# Design review: a minibinder against a response regulatory domain

A leucine at the start of a helix, with a methionine beside it, gives this site a conspicuous nonpolar bump. The target is a response regulatory domain-containing protein from Planctomycetota, possibly just one domain of it, and the starting binder was a helical protein of 94 residues.

Target sequence: MSNTPSESPGKVVFLSGDLMFASRVESAAKRSGLTFQLTGALPDASDASWVIVDLSMFSHLVDELPEHCQQNCPQATIIAYGAHVKTEQLRQARAAGIEHVLTKGQFDQQLPTLF

Starting binder: SKEEKKREKKEVRKLVREFMKILKKYYKKKMKRAGGKKAKELKKELKTHLRQLDQIAKSMSSPKEAKEELRFAASNLDDGSDGDFLENVEKLVQ

Co-folded model of the target and the binder:
């Protein structure tokens, strides 16, 4: 009997242009058995279990993001993070209905145990 | 405008490939100056970034947005050790 490949283990989709930080997020995802996708666009991966948006580059997508994820990756937990001084970006993300809105420092602090 | 979207995706991939060339040159200089263990670490770092850039190239379809992404990436990668790096990126994305 041949063994077919198992289902996908889940995926972290990361919307950011900060490649050094993206490397740390990818390492955390892989240590938890998740795959990782860096993207510059709204996620299209139905197996996304985490969607994380860097507000420094992608605050303009936050109004669309929750509905988009509900339609395309409804199991995903959405996290937005931004600079602590960019209070308007943080408020905009909360107003859009994003579940978890953090400062970058808070996100980085949680990252070792997040997944 | 199917053909326009196809042209734009090709342009995004070209932009990212040219950025990868600039980035490879940047890292080659840094590895040459550092030598030894540090050069090995920089080589691994470069490999990771090239994979990340390939993912970006596949995910984006707007050349304007891709240029902004590449400019942002360059600003975060620049450590000030090569005066040509940011200039070469700006020539690419302007």
């Amino acid at each position: 009997m041949s063994n077919t490949p198992s289902e996908s283990p889940g995926k972290v989709v990361f919307l950011s242009g900060d490649l050094m930080f993206a490397s740390r997020v990818e390492s955390a995802a892989k240590r938890s058995g998740l795959t990782f996708q860096l993207t510059g666009a709204l996620p299209d991966a139905s197996d996304a279990s985490w969607v994380i948006v860097d507000l420094s580059m992608f605050s303009h997508l936050v109004d669309e993001l929750p509905e988009h994820c509900q339609q395309n990756c409804p199991q995903a937990t959405i996290i937005a993070y931004g600079a602590h001084v960019k209070t308007e970006q943080l408020r905009q993300a909360r107003a859009a209905g994003i579940e978890h809105v953090l400062t970058k420092g808070q996100f980085d602090q949680q990252l070792p145990t997040l997944f | 405008s199917k053909e326009e979207k196809k042209r734009e995706k090709k342009e995004v991939r070209k932009l990212v490939r040219e950025f990868m060339k600039i980035l490879k040159k940047y890292y080659k200089k840094k590895m040459k100056r550092a030598g030894g263990k540090k050069a090995k670490e920089l080589k691994k770092e470069l490999k990771t970034h090239l994979r990340q850039l390939d993912q970006i190239a596949k995910s984006m379809s707007s050349p304007k947005e891709a240029k902004e992404e590449l400019r942002f990436a360059a600003s975060n990668l620049d450590d000030g050790s090569d005066g040509d790096f940011l200039e070469n990126v700006e020539k690419l994305v302007q």

All structures were computed, as was every judgment of whether a mutation helped or hurt binding; nothing was measured. Each variant was built on, and compared with, the best design so far, called the template. Mutations always refer to the binder.

## 1. Q52F and G83P

With Q52F and G83P, predicted binding was much stronger, and this variant became the template. On the binder's second helix, Gln52 had hydrogen-bonded to target Ser23 and the Leu19 backbone. Phe52 gave up those bonds and spread across target Ala22, Ser23, Glu26, Phe36 and Leu38, a largely nonpolar patch between helix and strand that plausibly suits a ring. Pro83, in the fourth helix, made no steady contact, although its contribution was not tested separately.

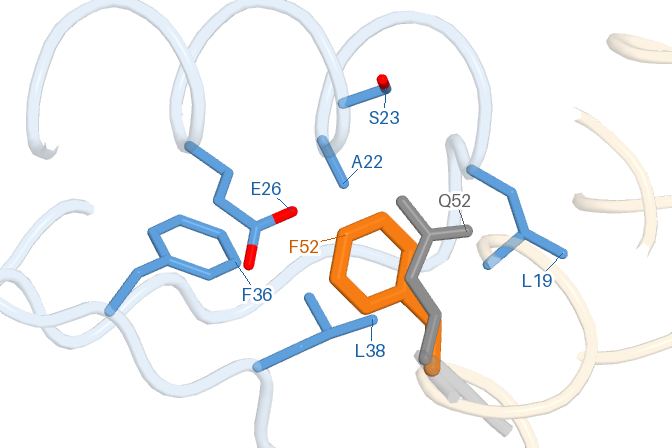
Q52F beside target Leu19, Ala22, Ser23, Glu26, Phe36 and Leu38, with the old side chain gray, the new one orange and target residues blue. Each close-up shows one of several predicted models, with close polar atoms joined by dashes; the text follows the consensus of the predictions, so the two can differ.

## 2. F72L

F72L underperformed badly in silico. From the binder's third helix, Phe72 had covered target Gly17, Asp18, Ser56 and Met57, whereas leucine reached only Met57. A broad ring seems necessary to span these two target loops.

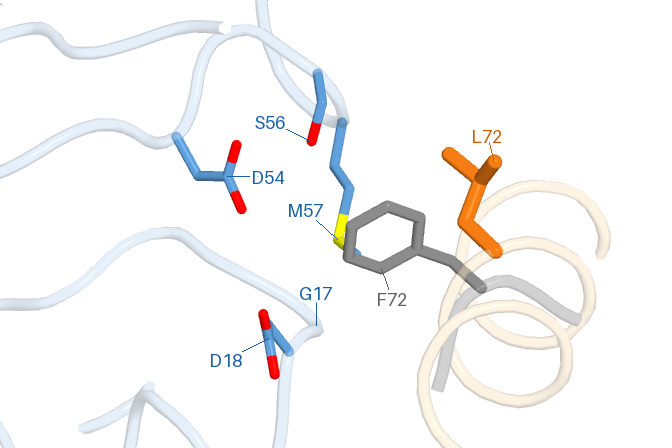
F72L near target Gly17, Asp18, Ser56 and Met57.

## 3. L53A, I56V and E69Q

The combination of L53A, I56V and E69Q ranked lower. Ala53 lost the leucine's contact with target Leu19, while Val56 still touched target Leu38. On the third helix, Gln69 kept the glutamate's contact with target Met57, added Gly17 and hydrogen-bonded to the Ser16 backbone. Trimming two nonpolar side chains may have cost more than that bond returned.

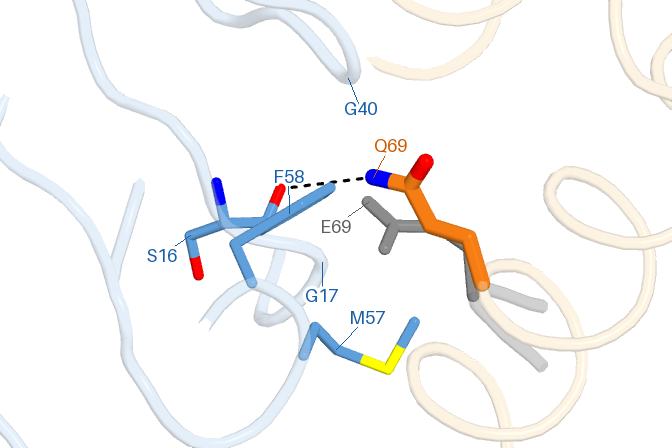
E69Q among target Ser16, Gly17, Met57 and Phe58.

## 4. K5A, H49F and E68A

K5A, H49F and E68A together outperformed the template in silico and replaced it. Like the histidine before it, binder Phe49 lay against target Leu19 and Met20, but its less polar ring was probably a better match for them. Binder Phe52 also picked up target Leu19. Position 5 stayed out of contact and position 68 still only grazed target Met57, though neither can be excluded as a contributor.

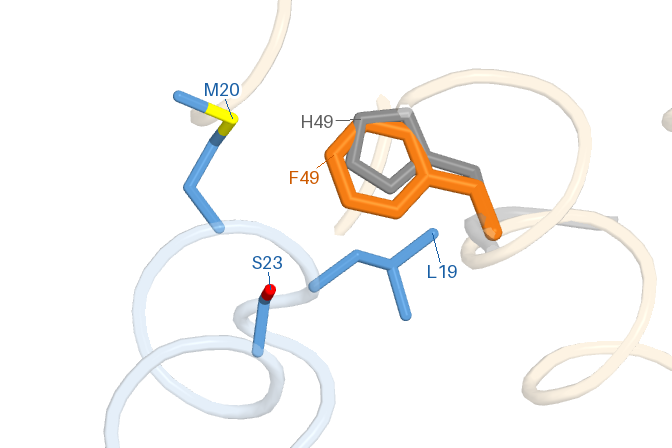
H49F next to target Leu19, Met20 and Ser23.

## 5. F49I, F52M and L53F

A variant carrying F49I, F52M and L53F was predicted to bind far worse. All three new side chains met the same target residues as before, but binder Met60 lost target Gly40 and binder Leu77 lost target Leu19. Shape may have mattered: branched isoleucine and flexible methionine lack a ring's flat face, and Phe53 added bulk beside target Leu19.

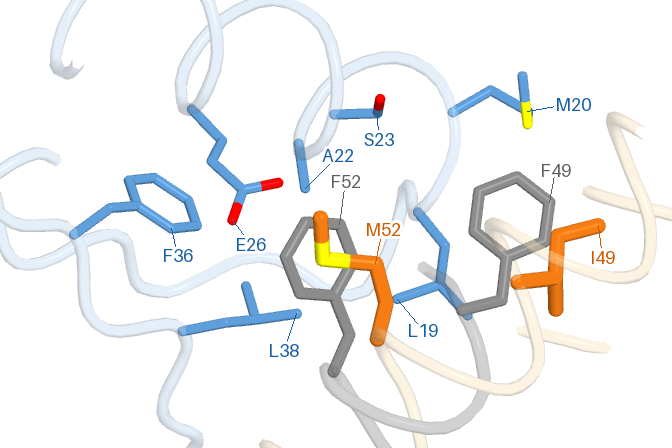
F52M and F49I with target Leu19, Met20, Ala22, Phe36 and Leu38.

## 6. R51L, F52S and L53D

R51L, F52S and L53D ranked far lower, and no reliable complex emerged. Binder Arg51 had formed a salt bridge with target Glu26, albeit near the like charge of target Lys30. The variant removed that arginine, removed the ring at 52 and put an acid where leucine had met target Leu19. Any of these could have been damaging.

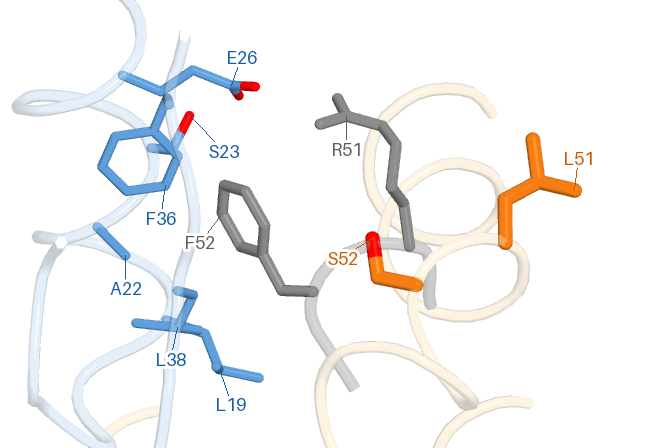
F52S and R51L, with the variant laid onto the earlier pose, near target Leu19, Glu26, Phe36 and Leu38.

## 7. L53R

L53R alone made predicted binding much weaker and left the binder's placement uncertain. Leucine had rested against target Leu19. A long, charged side chain there would probably be partly buried without a partner, suggesting that this position needs to stay nonpolar.

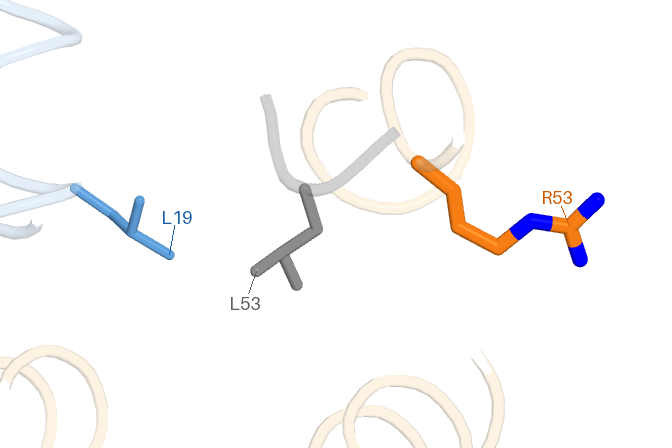
L53R beside target Leu19, with the variant laid onto the earlier pose.

## 8. I56V, A68S and N76V

I56V, A68S and N76V underperformed by a wide margin in silico. The binder docked differently: position 56 moved from target Leu38 to Met20, and Ser68 had no steady contact. Position 76, on the third helix, left target Asp18 for Ala22, Ser23 and Leu38, where binder Phe52 had been. Replacing a polar edge residue with valine may have encouraged this rearrangement.

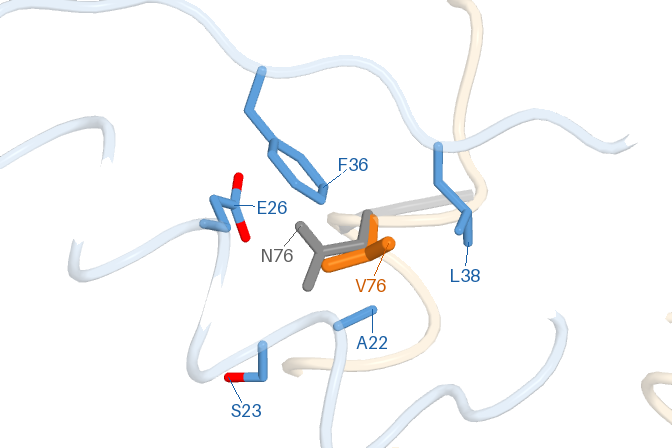
N76V near target Ala22, Ser23 and Leu38, with the old binder laid onto the new pose.

## 9. F52Y, A68F and E69K

Predicted binding was far weaker with F52Y, A68F and E69K. Tyr52 retained the phenylalanine's contacts and added hydrogen bonds to target Glu26 and the Ala22 backbone. Phe68 and Lys69 both leaned on target Met57, while binder Phe72 lost target Asp18 and Ser56, and binder Met60 lost target Gly40. Crowding around target Met57 is one possible cause, and the new hydrogen bonds did not rescue the combination.

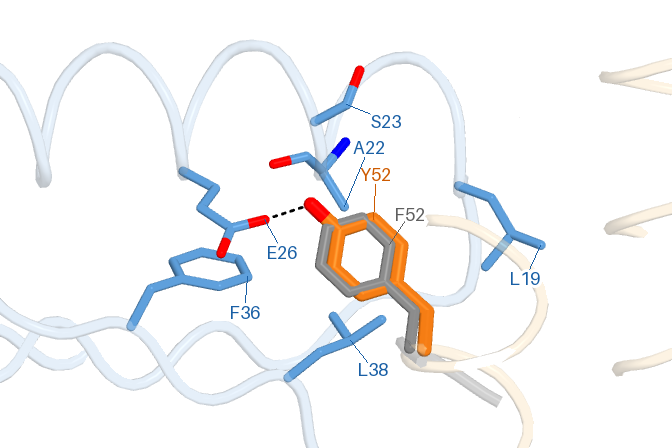
F52Y against target Ala22, Glu26, Phe36 and Leu38.

## 10. F49W and A73S

The pair F49W and A73S ranked much lower. Trp49 extended beyond target Leu19 and Met20 to Ser23. On the third helix, Ser73 kept the alanine's contact with target Leu19 and hydrogen-bonded to the Gly17 backbone. However, binder Glu45 lost target Met20 and binder Asn76 lost target Asp18. The larger ring may have displaced its neighbors, or the hydroxyl may have fitted poorly beside the leucine.

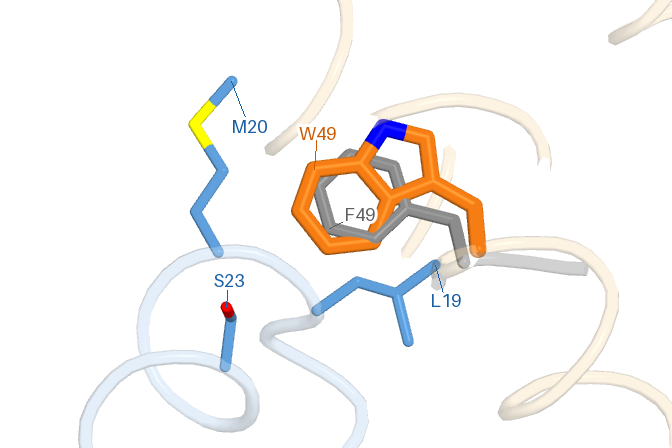
F49W beside target Leu19, Met20 and Ser23.

## 11. E45I, T48H and F72K

With E45I, T48H and F72K, the design was predicted to bind much worse and had no dependable pose. On the second helix, Glu45 had rested on target Met20, and Thr48 had only brushed target Ser23 and Glu26. Losing binder Phe72 is the likeliest cause, since even leucine had been a poor substitute there.

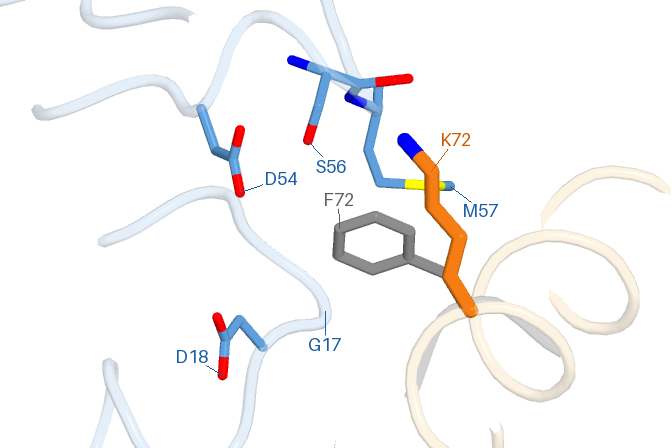
F72K near target Gly17, Asp18, Ser56 and Met57, with the variant laid onto the earlier pose.

## 12. E69Y

E69Y was predicted to bind better and became the template. Glutamate had touched target Gly17 and Phe58; tyrosine also covered Ser16 and Met57 and hydrogen-bonded to the Ser16 backbone. Glutamine had made a similar bond in a variant that ranked lower, so the benefit may lie in pairing it with aromatic packing. Binder Ile56 gained target Thr39, and the variant came out ahead even though binder Phe72 and Asn76 lost target Asp18 and binder Ala73 lost target Leu19.

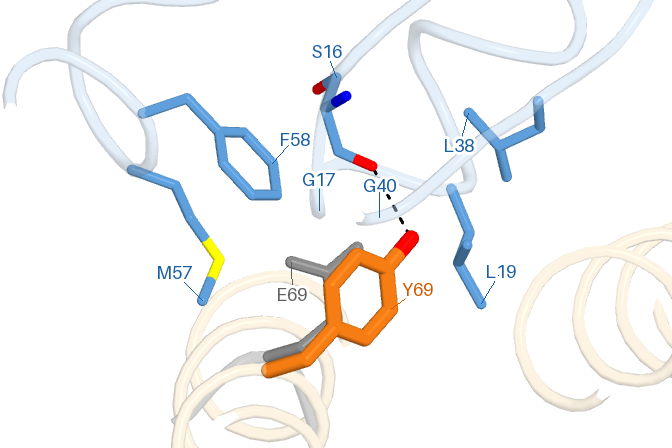
E69Y among target Ser16, Gly17, Met57 and Phe58.

## 13. F49I and I56S

F49I with I56S underperformed in silico. Ile49 still met target Leu19 and Met20, but Ser56 kept only target Leu38, giving up Thr39. Binder Leu77 lost target Leu19, and small gains elsewhere, including binder Tyr69 on target Gly40, did not compensate. Both mutations reduced nonpolar surface, which may explain the decline.

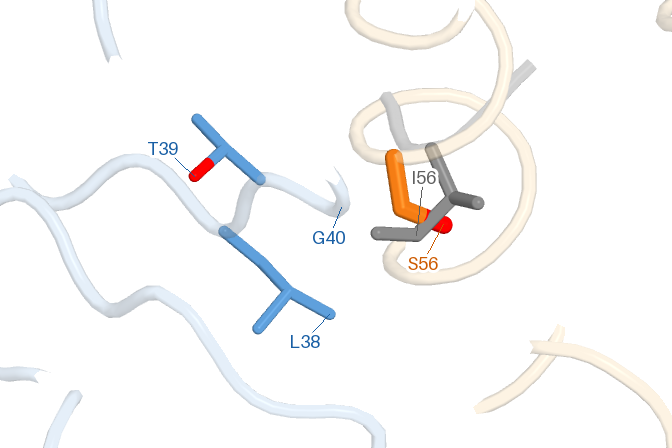
I56S alongside target Leu38, Thr39 and Gly40.

## 14. Q55W and S59H

Q55W and S59H left predicted binding much weaker. Near the end of the second helix, Gln55 had hydrogen-bonded to the backbone of target Leu38, and Ser59 to that of target Gly40. Both bonds disappeared: Trp55 lay on target Gly40 and Phe58, and His59 had no steady contact. The target's exposed backbone appears better served by slim polar side chains than by rings.

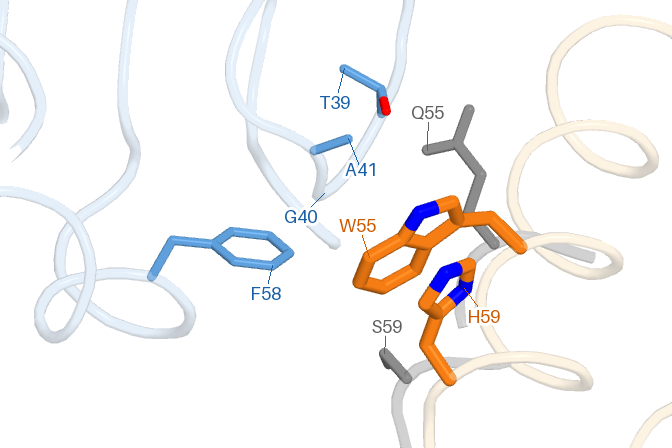
Q55W and S59H near target Thr39, Gly40 and Phe58, with the old binder laid onto the new pose.

## 15. S59L, M60T and L77W

S59L, M60T and L77W ranked well below the template. Leu59 touched target Gln37 and Thr39 but could not replace the serine's hydrogen bond, and Thr60, in the following loop, lost target Gly40. On the third helix, Trp77 added target Met20 to its Leu19 contact, while binder Glu45 lost Met20. The weakened hold around target Gly40 may have been the greater cost.

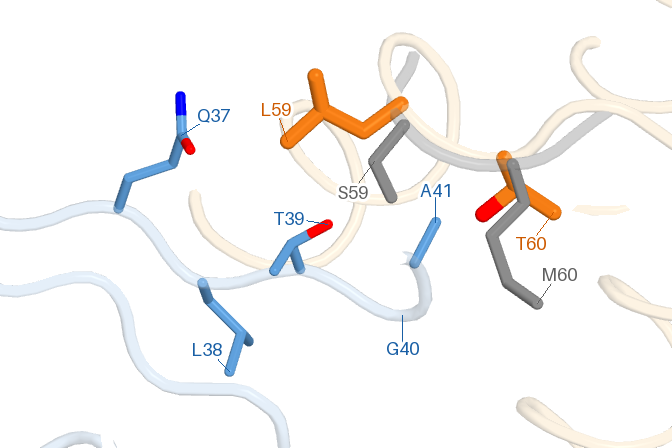
S59L and M60T by target Gln37, Thr39 and Gly40.

## 16. L53F, Y69L and F72L

The variant with L53F, Y69L and F72L was predicted to bind far worse. Phe53 still touched only target Leu19. Leu69 lost the backbone hydrogen bond and kept just target Phe58, while Leu72 kept just target Met57. As with F72L alone, leucine appeared too small to cover the loops.

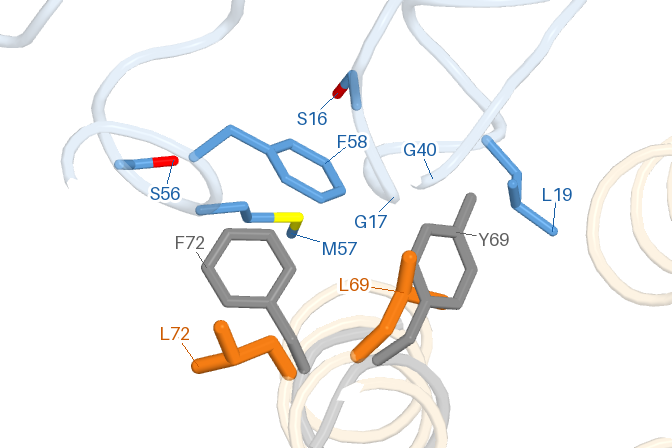
Y69L and F72L near target Ser16, Gly17, Ser56, Met57 and Phe58.

## 17. F52L, L53Y and S59Q

F52L, L53Y and S59Q greatly underperformed in silico. Leu52 held target Leu19, Phe36 and Leu38 but no longer reached Ala22, Ser23 or Glu26. Tyr53 found nothing beyond target Leu19, which binder Leu77 lost. Gln59 traded target Thr39 and the Gly40 hydrogen bond for contact with Gln37. An underfilled patch and the missing bond probably both contributed.

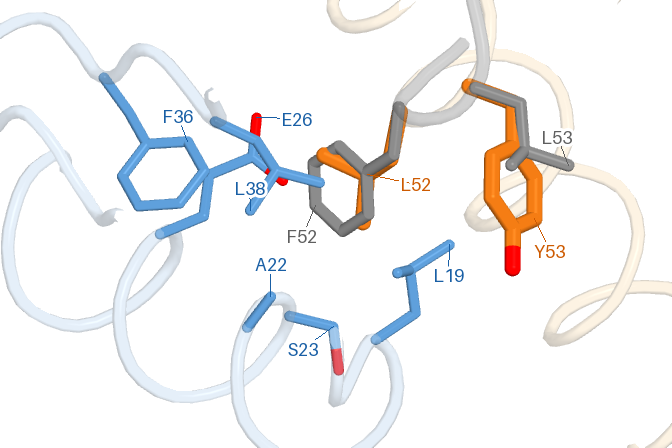
F52L and L53Y with target Leu19, Ala22, Phe36 and Leu38.

## 18. E45G and A73Q

Predicted binding dropped sharply with E45G and A73Q. Gly45 lost target Met20, and glycine also tends to destabilize helices. Where alanine had only skimmed target Gly17, Gln73 hydrogen-bonded to its backbone and touched target Leu19. Binder Tyr69, Phe72 and Leu77 lost target Ser16, Ser56 and Leu19 respectively, suggesting that the longer side chain disturbed the third helix's fit.

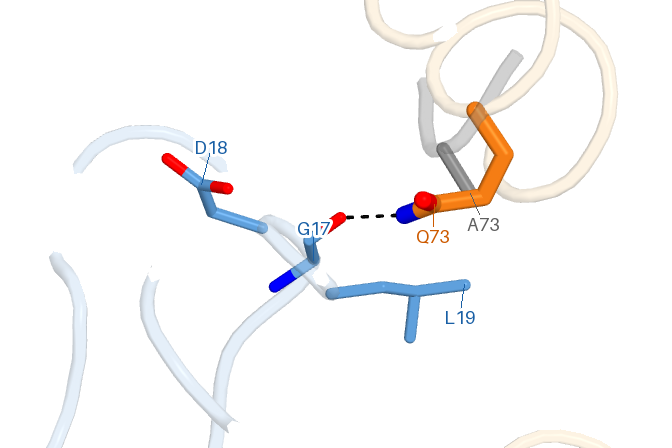
A73Q next to target Gly17, Asp18 and Leu19.

## The resulting design

Variant 12 was the best overall, carrying K5A, H49F, Q52F, E68A, E69Y and G83P. It ranked far higher than the starting binder, and its interface was predicted with confidence.

Final binder: SKEEAKREKKEVRKLVREFMKILKKYYKKKMKRAGGKKAKELKKELKTFLRFLDQIAKSMSSPKEAKAYLRFAASNLDDGSDPDFLENVEKLVQ

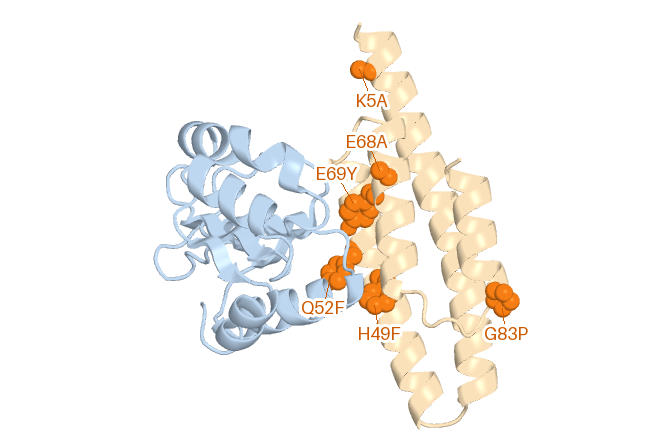
The final complex, with the target pale blue, the binder pale orange and the side chains that differ from the start as orange spheres.

## What the target wants

The predictions favored nonpolar cover for target Leu19 and Met20, supplied by binder Phe49, Leu53 and Leu77, and a phenylalanine at binder position 52 across target Ala22, Phe36 and Leu38. Over the loops bearing target Gly17 and Met57, they favored two rings, binder Tyr69 and Phe72, with the tyrosine also hydrogen-bonding to target backbone. Only positions 53, 69 and 72 were tested by single mutations, so the other preferences are less certain.

Around the edge, the best design kept binder Gln55 and Ser59 for backbone hydrogen bonds and Ile56 against target Leu38 and Thr39. It also retained binder Met60 on target Gly40, binder Glu45 on target Met20, and the salt bridge from binder Arg51 to target Glu26.

The predictions disfavored charge at binder position 53, smaller side chains in place of the interface rings, and added bulk at 53, 55, 59 or 73. New hydrogen bonds were no guarantee of a higher rank, particularly when nearby packing was lost.